Binder design against ribosome-recycling factor

The target is ribosome-recycling factor from Actinomycetes, a protein that helps disassemble ribosomes after translation. The site is an almost entirely helical surface that mixes aliphatic and charged side chains.

Target sequence: MASIEKALRDSDLGVNPGNDGVVIRVTLPSLTEERRKEYIKVAHHKAEDARVSIRNIRRNAKEALDKLSKAGGVGEDEISRAEKELDKVTTDHIDKVDESLKHKEVELLEV

The starting binder is an 85-residue minibinder: GEEIRFPFPPEAGDEEAEIVIPEDGGFTPVIRFLLNLFKRALDFALYAFLFPPDDDDDDDDFKRPVEILLEFREFAADFLLRRHQ

Co-folded model of the target and the binder:
């Protein structure tokens, strides 16, 4: 009876329904390796969020530089140098995110 | 070390931050201020990844990096308009 099995899984009998579906359902919560893989997926998500944030910061900084250039208070040479510095610092930070992600992956895979 | 204590220029007069500005040499004060805010915003984004905050840390003590740059962009545009006058 699938309905009865579903009701048992939805109820709070204190046992987590597992994919094993065997006797105990303790398999999934006790699998340390599977939890580590889940944490690695979360780390990849957060690294992508960080990269997106870094790219958005660059875009907004370039827009601010463009506004200053059009306002006429800053020379074009200085704007160009500022844009190059902006790109360099952005790349440095993206590289740090990528490096830190790789270090976290190695750390989580060591058992 | 960046000495950007005053996001808004004070009225004309003696500012101690003015003494430090020439140290950065290659940029006007407005551009240098923008680049420093940008670098700080990037540091915050990187640190948020390295040390993810819990729900408590998502409060408003730390402005999101994009919001910081948007505030500076508006300040810089308004500052240049006033100096042009």
């Amino acid at each position: 009876m699938a309905s009865i099995e579903k009701a048992l899984r939805d109820s709070d009998l204190g046992v987590n329904p597992g994919n094993d579906g065997v006797v105990i359902r303790v398999t999934l919560p006790s699998l340390t390796e599977e939890r580590r893989k889940e944490y690695i997926k979360v780390a990849h998500h957060k690294a992508e969020d960080a990269r997106v944030s870094i790219r958005n910061i660059r875009r907004n900084a370039k827009e601010a530089l463009d506004k200053l250039s059009k306002a006429g208070g800053v020379g074009e040479d200085e704007i160009s140098r500022a844009e190059k510095e902006l790109d360099k610092v952005t790349t440095d930070h993206i590289d740090k995110v990528d490096e830190s992600l790789k270090h976290k992956e190695v750390e989580l895979l060591e058992v | 070390g960046e000495e950007i204590r005053f996001p808004f220029p004070p009225e004309a007069g003696d500012e101690e931050a003015e003494i430090v500005i020439p140290e950065d040499g290659g940029f006007t004060p407005v551009i240098r201020f923008l680049l420093n805010l940008f670098k700080r915003a990037l540091d915050f984004a990187l640190y948020a990844f390295l040390f993810p905050p819990d729900d408590d840390d998502d409060d408003d003590d730390f402005k999101r990096p994009v919001e910081i740059l948007l505030e500076f962009r508006e300040f810089a545009a308004d500052f240049l308009l006033r100096r042009h006058q």

All structures and binding effects here are inferred by computation, and none has been observed. Each mutant is built on and compared with the incumbent, the best design so far. Edited residues always belong to the binder.

The first mutant is L42→M + K63→R + E74→K, in the binder's two helices. The start has no reliable pose, so the old contacts are unknown. The predicted grip neither tightens nor loosens. M42 is modelled against target I54, I57, R58, V89, T90 and H93, while the other two make no stable contact. The start remains the incumbent.

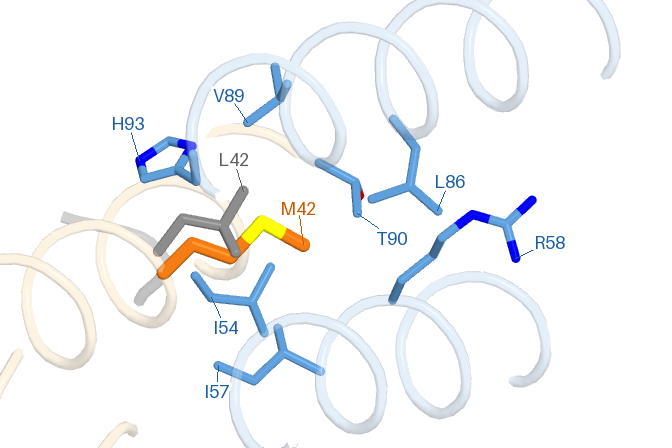
L42→M near target I54, I57, V89 and H93, with the old side chain gray, the new one orange and the target's residues blue. Here and below, any dashes link polar atoms that lie close in one sampled model; a bond that most other predictions lack is treated as absent in the text.

T28→S + P53→I changes two loop residues, again with no known partners. This mutant is expected to bind about as well as the incumbent. It also lacks a dependable pose, so there are no contacts to interpret, and it is set aside.

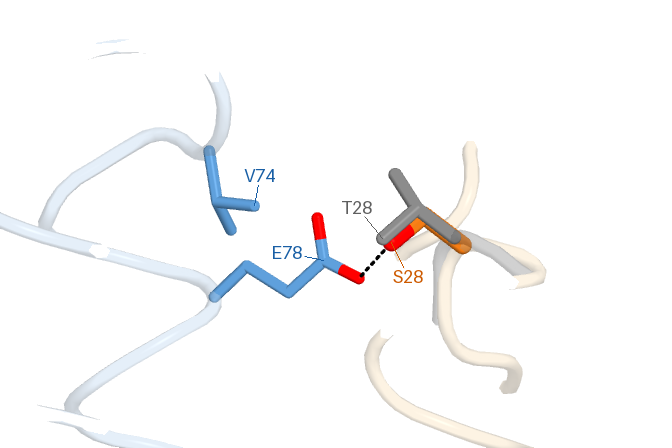
T28→S with target V74 and E78.

D56→P + K63→R + L70→N + R73→S alters one loop position and three in the second helix of the still unplaced binder. Against the incumbent, it wins on predicted binding, and all four edits carry forward. S73 rests on target A64 and N70 grazes target N60, while P56 and R63 find no consistent partner. Proline may stiffen the acidic loop, but these sparse contacts do not explain the gain.

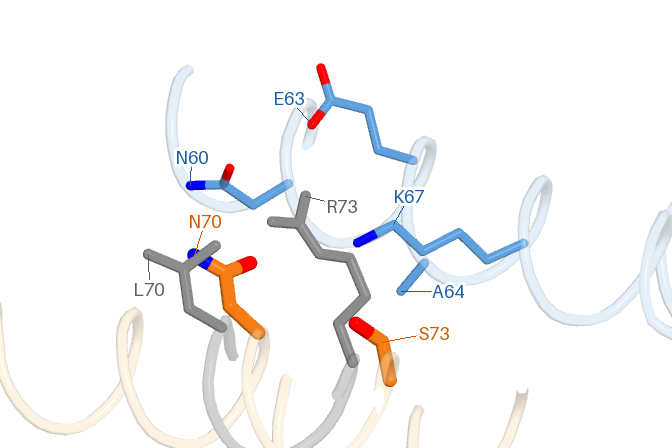
R73→S and L70→N with target N60, E63, A64 and K67.

Next is D14→Q + F27→D + L46→V. D14 has no partner, F27 brushes target E78, and L46 lies against target H93, K96 and V97. The predicted grip loosens, and the edits are dropped. The pose becomes uncertain again. An aspartate repelled by target E78 is one possible cause.

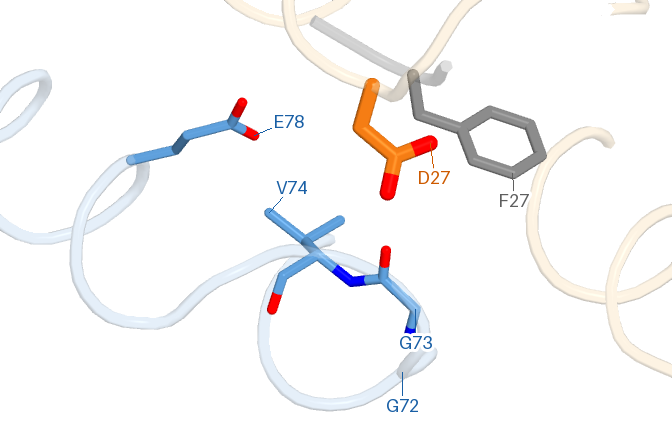
F27→D with target G72, G73, V74 and E78.

F27→M + L35→F + L42→M + L50→D replaces F27 and three leucines of the first helix. L35 meets target E85 and L86, L42 meets target I54, I57, V89 and H93, and L50 skims target S100. The mutant is predicted to bind less avidly than the incumbent and is discarded. No trustworthy pose survives. Added bulk at 35 or charge at 50 could disturb the helix's fit, but the edits cannot be separated.

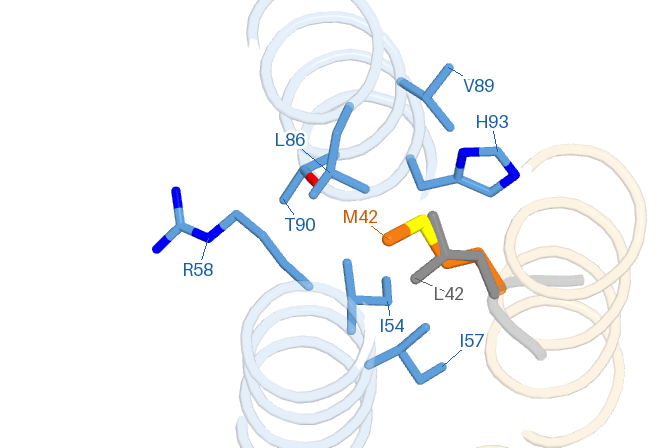
L42→M with target I54, I57, R58, L86, V89, T90 and H93.

In D59→E + A77→F, the loop aspartate has no partner and A77 sits against target K67. The mutant ties on computed binding, so the incumbent stays. E59 remains unengaged, and F77 only grazes target A64, suggesting that the ring finds little to fill. Binder G26 gains a backbone hydrogen bond to target R81, while binder F62 leaves target S53.

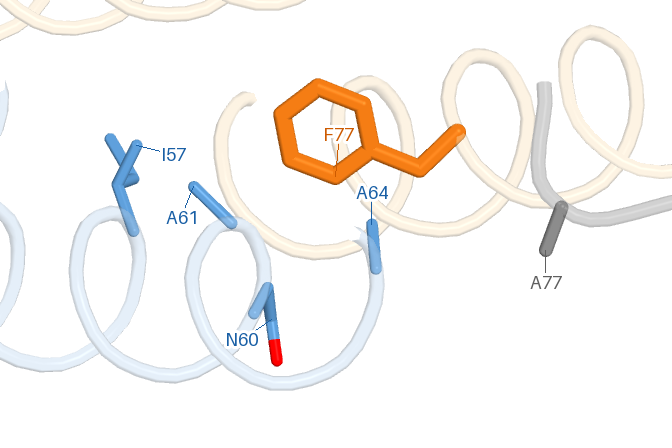
A77→F near target I57, N60, A61 and A64, with the old binder laid onto the new pose.

P52→A + V66→L changes a loop proline with no stable contact and a second-helix valine resting on target I57. The predicted grip tightens, and both edits are kept. The pose shifts, bringing L66 onto target D49 and S53 and A52 lightly against target K46 and K104. Binder F38 gains target N60 and binder F49 gains target S100, though binder L35 leaves target E85 and L86. A longer side chain and a freer loop may let the binder seat better.

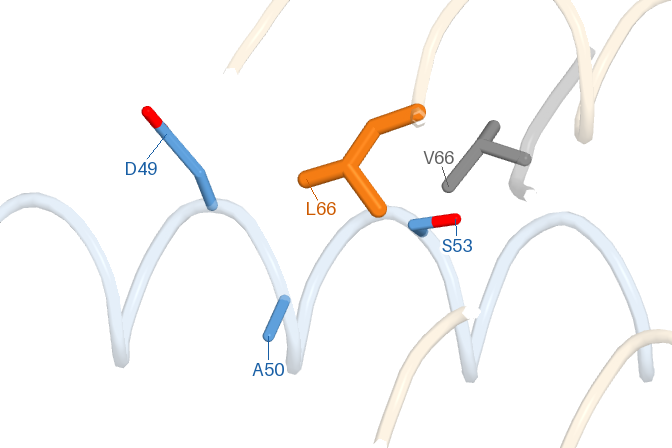
V66→L near target D49, A50 and S53, with the old binder laid onto the new pose.

E23→S + L42→M pairs an unengaged loop residue with the leucine contacting target I54, I57, V89 and H93. This mutant is predicted to bind more avidly and becomes the incumbent. S23 stays free, while M42 keeps the leucine's partners and adds target R58 and T90. Its long, flexible side chain plausibly fits better between the target helices. The same edit appeared earlier in a tie and a loss, so any benefit seems to depend on its surroundings.

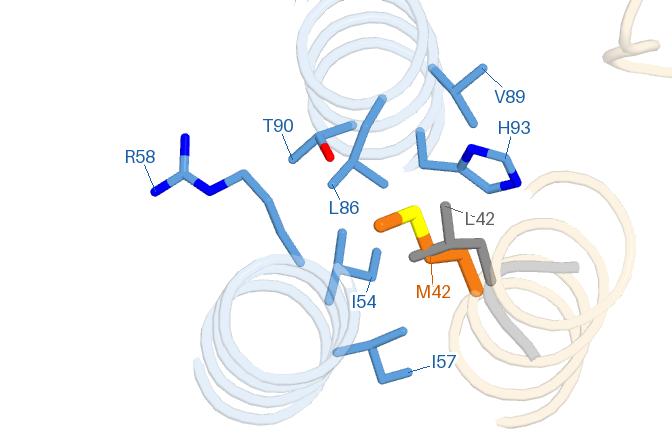
L42→M with target I54, I57, R58, L86, V89, T90 and H93.

F27→A + F49→G removes two rings. F27 now covers target E78, R81 and A82. F49, in the first helix, lies among target K46, A47, A50, V97, S100, L101 and K104. The mutant loses on predicted binding by a wide margin and is rejected. The pose moves, A27 meets only target V74, and G49 scarcely reaches target K46 and A50. Binder G25 and G26 lose their backbone hydrogen bonds to target R81. Lost packing at both ends of the helix is the probable cause.

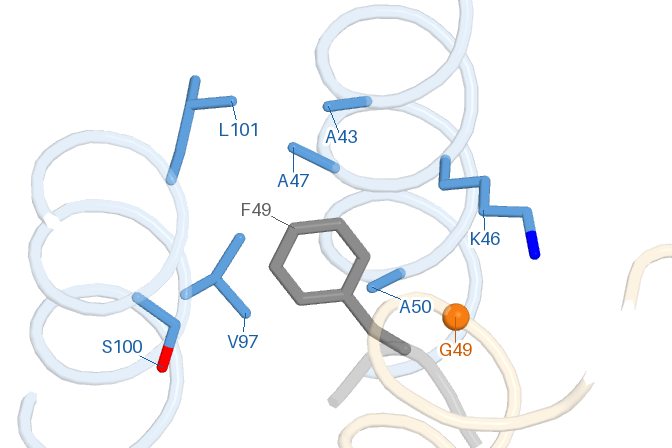
F49→G with target A43, K46, A47, A50, V97, S100 and L101.

P7→Y + L35→M changes a loop proline with no partner and a leucine now against target A82 and E85. The predicted grip loosens sharply, and neither edit is kept. Y7 makes no lasting contact. M35 adds target L86, but binder F38 loses target N60 and A64. Methionine may nudge that ring aside, or the proline may matter to the fold; the contacts hardly account for so large a drop.

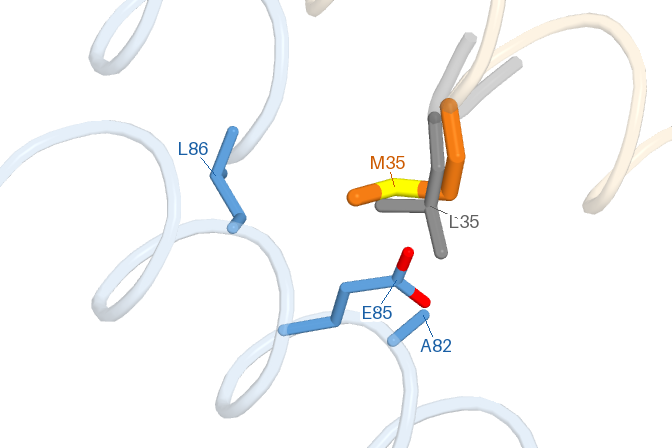
L35→M with target A82, E85 and L86.

I19→R + L35→A + F62→H involves the same leucine, an unengaged loop isoleucine, and a loop ring lying on target K46 and D49. The mutant is expected to bind less avidly, so the incumbent holds. Neither R19 nor A35 engages the target, while H62 keeps target K46 and hydrogen-bonds to target D49. That bond may be poor compensation for the lost hydrophobic packing.

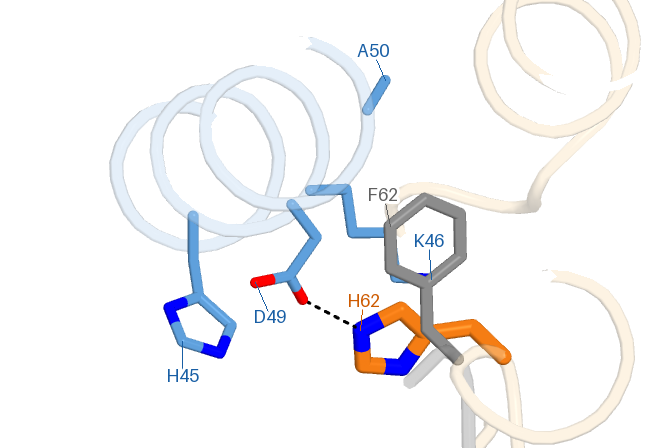
F62→H with target H45, K46, D49 and A50.

F6→R + F38→A + M42→L changes an unengaged loop residue and the middle of the first helix. F38 covers target I57, N60, A61 and A64, next to the patch held by M42. Against the incumbent, this loses heavily on computed binding and is dropped. The pose shifts, R6 has no partner, A38 makes only glancing contacts, and L42 gives up target R58 and T90. Shortening both side chains probably hollows out the core of the interface.

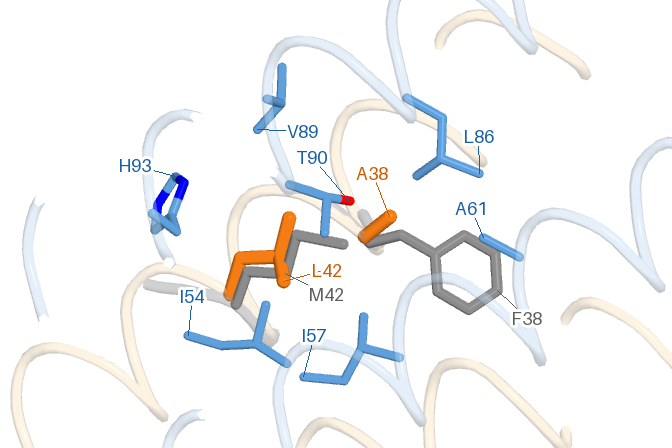
M42→L and F38→A with target I54, I57, A61, L86, V89, T90 and H93.

In K39→R + E74→K, the first-helix lysine leans on target V89 and the second-helix glutamate just reaches target N60. The predicted grip tightens, and both edits carry forward. R39 keeps target V89, and K74 settles more fully on target N60. No new salt bridge appears, so the contacts say little about why. Reducing the binder's strong negative charge may help.

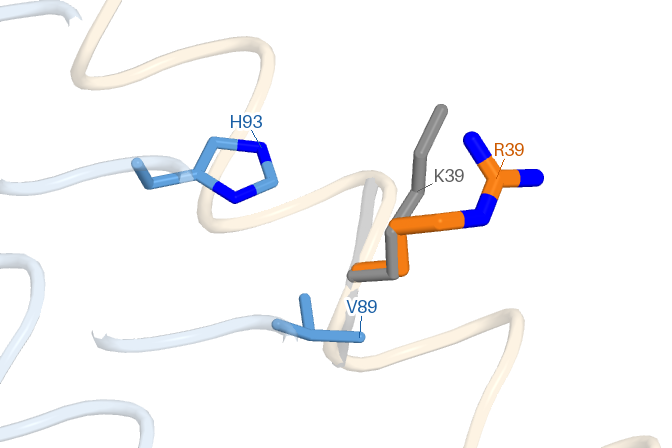
K39→R with target V89 and H93.

A45→V + F62→Y enlarges a first-helix alanine that skims target A50, S53 and I54, and adds a hydroxyl to the ring on target K46 and D49. The mutant is predicted to bind about as well as the incumbent and is not adopted. V45 fits more closely, and Y62 adds a hydrogen bond to the backbone of target K46. Binder L69 loses target I57, which may offset those additions.

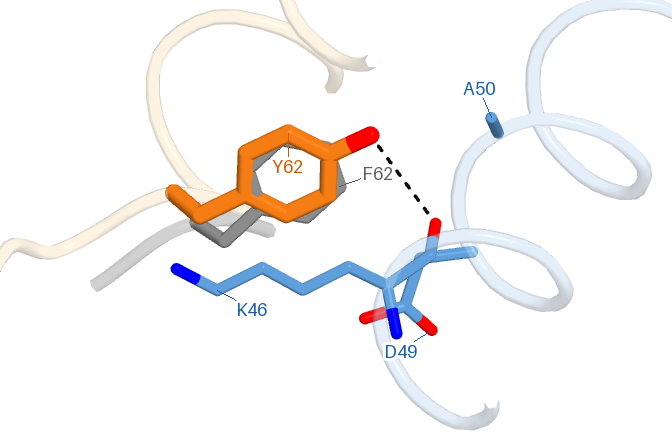
F62→Y with target K46, D49 and A50.

F27→D + V30→K puts charges in place of the ring on target E78, R81 and A82 and a first-helix valine on target L68. It loses badly on predicted binding and is discarded. D27 lies on target V74, K30 hardly reaches target L68, and binder T28 loses its hold on target E78. Charged groups probably suit these nonpolar neighbours poorly.

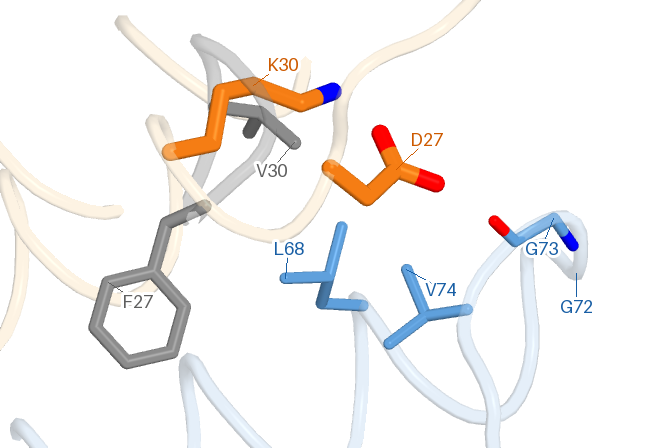
F27→D and V30→K near target L68, G72, G73 and V74, with the old binder laid onto the new pose.

F62→Q + N70→S changes the ring on target K46 and D49 and an asparagine with a backbone hydrogen bond to target N60. The predicted grip loosens, and the incumbent stands. S70 adds another hydrogen bond to target N60, but Q62 keeps only target K46, and binder R63 loses its salt bridge to target D49. With the histidine and tyrosine mutants, this suggests that 62 prefers a large aromatic ring.

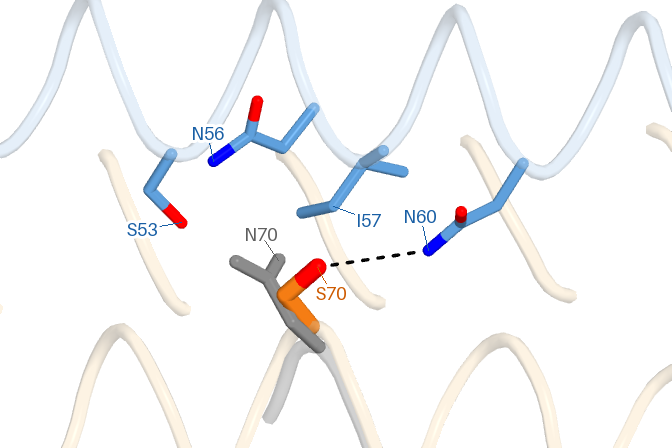
N70→S with target S53, N56, I57 and N60.

A45→V + L46→G + D59→E revisits the alanine skimming target A50, S53 and I54. L46 still lies on target H93, K96 and V97, while D59 has no partner. The mutant is expected to bind more avidly, and all three edits are kept. V45 presses on all three of the alanine's neighbours, while G46 and E59 make no stable contact. Valine may fill a gap, but it and E59 each appeared in a tie, so removing the leucine may also matter.

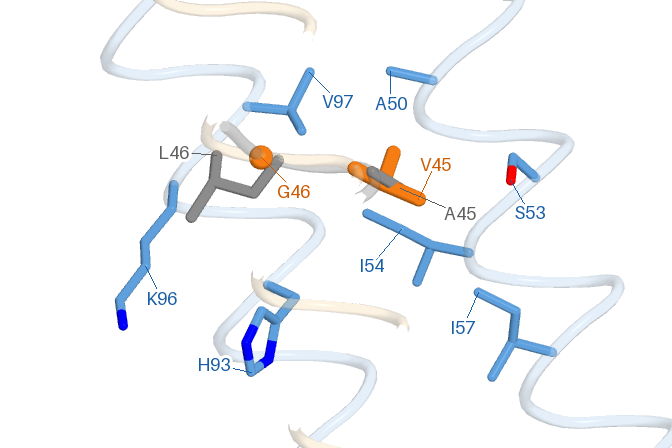
A45→V and L46→G with target A50, S53, I54, I57, H93, K96 and V97.

V45→A + D57→G trims that valine and removes a loop aspartate salt-bridged to target R35. Against the incumbent, it loses on modelled binding by a large margin and is not kept. A45 keeps only target I54, and G57 has no partner. Binder D55 and P56 also let go of target R35, and binder D54 leaves target K104. Thinner packing and a loosened acidic loop could both contribute.

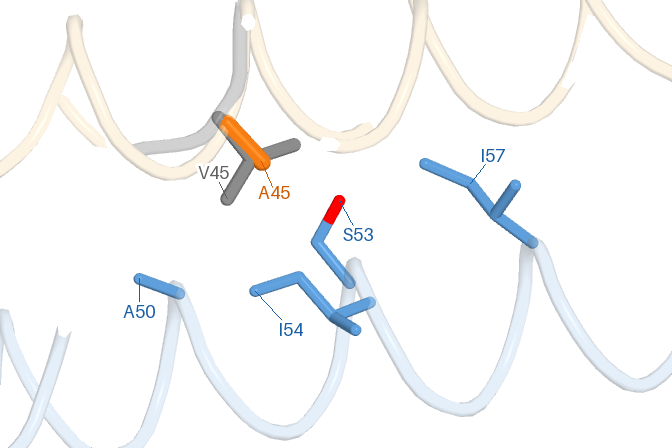
V45→A with target A50, S53, I54 and I57.

The best design overall is the incumbent formed by A45→V + L46→G + D59→E. It is predicted to bind far better than the start, with a confidently modelled interface.

Final sequence: GEEIRFPFPPEAGDEEAEIVIPSDGGFTPVIRFLLNLFRRAMDFVGYAFLFAPDDPDDEDDFRRPLEILNEFSKFAADFLLRRHQ

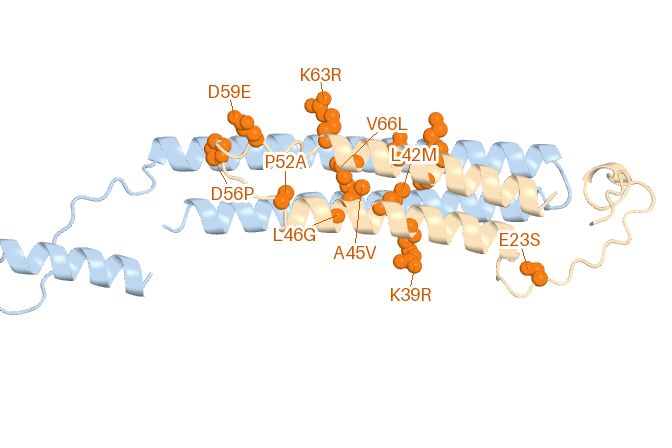
The final complex, with the target pale blue, the binder pale orange and side chains that differ from the start as orange spheres.

The predictions favor a hydrophobic helix laid along this target's helices, though no edit was tested alone. Its centre calls for a ring at binder 38 over target I57 and A61, methionine at 42 reaching target I54, V89 and H93, and valine at 45 against target A50, S53 and I54. Toward the ends, they favor binder F49 near target V97 and L101, and binder F27, V30 and L35 along the target stretch from L68 to E85. The leucine at 46 appears dispensable.

Around that core, the modelled interface has binder D55 and D57 paired with target R35 and binder D54 with target K104. Binder F62 and R63 hold target D49, binder L66 rests on target S53, and binder N70 and K74 meet target N60. The predictions argue against stripping the rings at 27, 38 and 49, placing charges at 27 and 30, replacing L35, putting smaller polar residues at 62, or removing the acid at 57.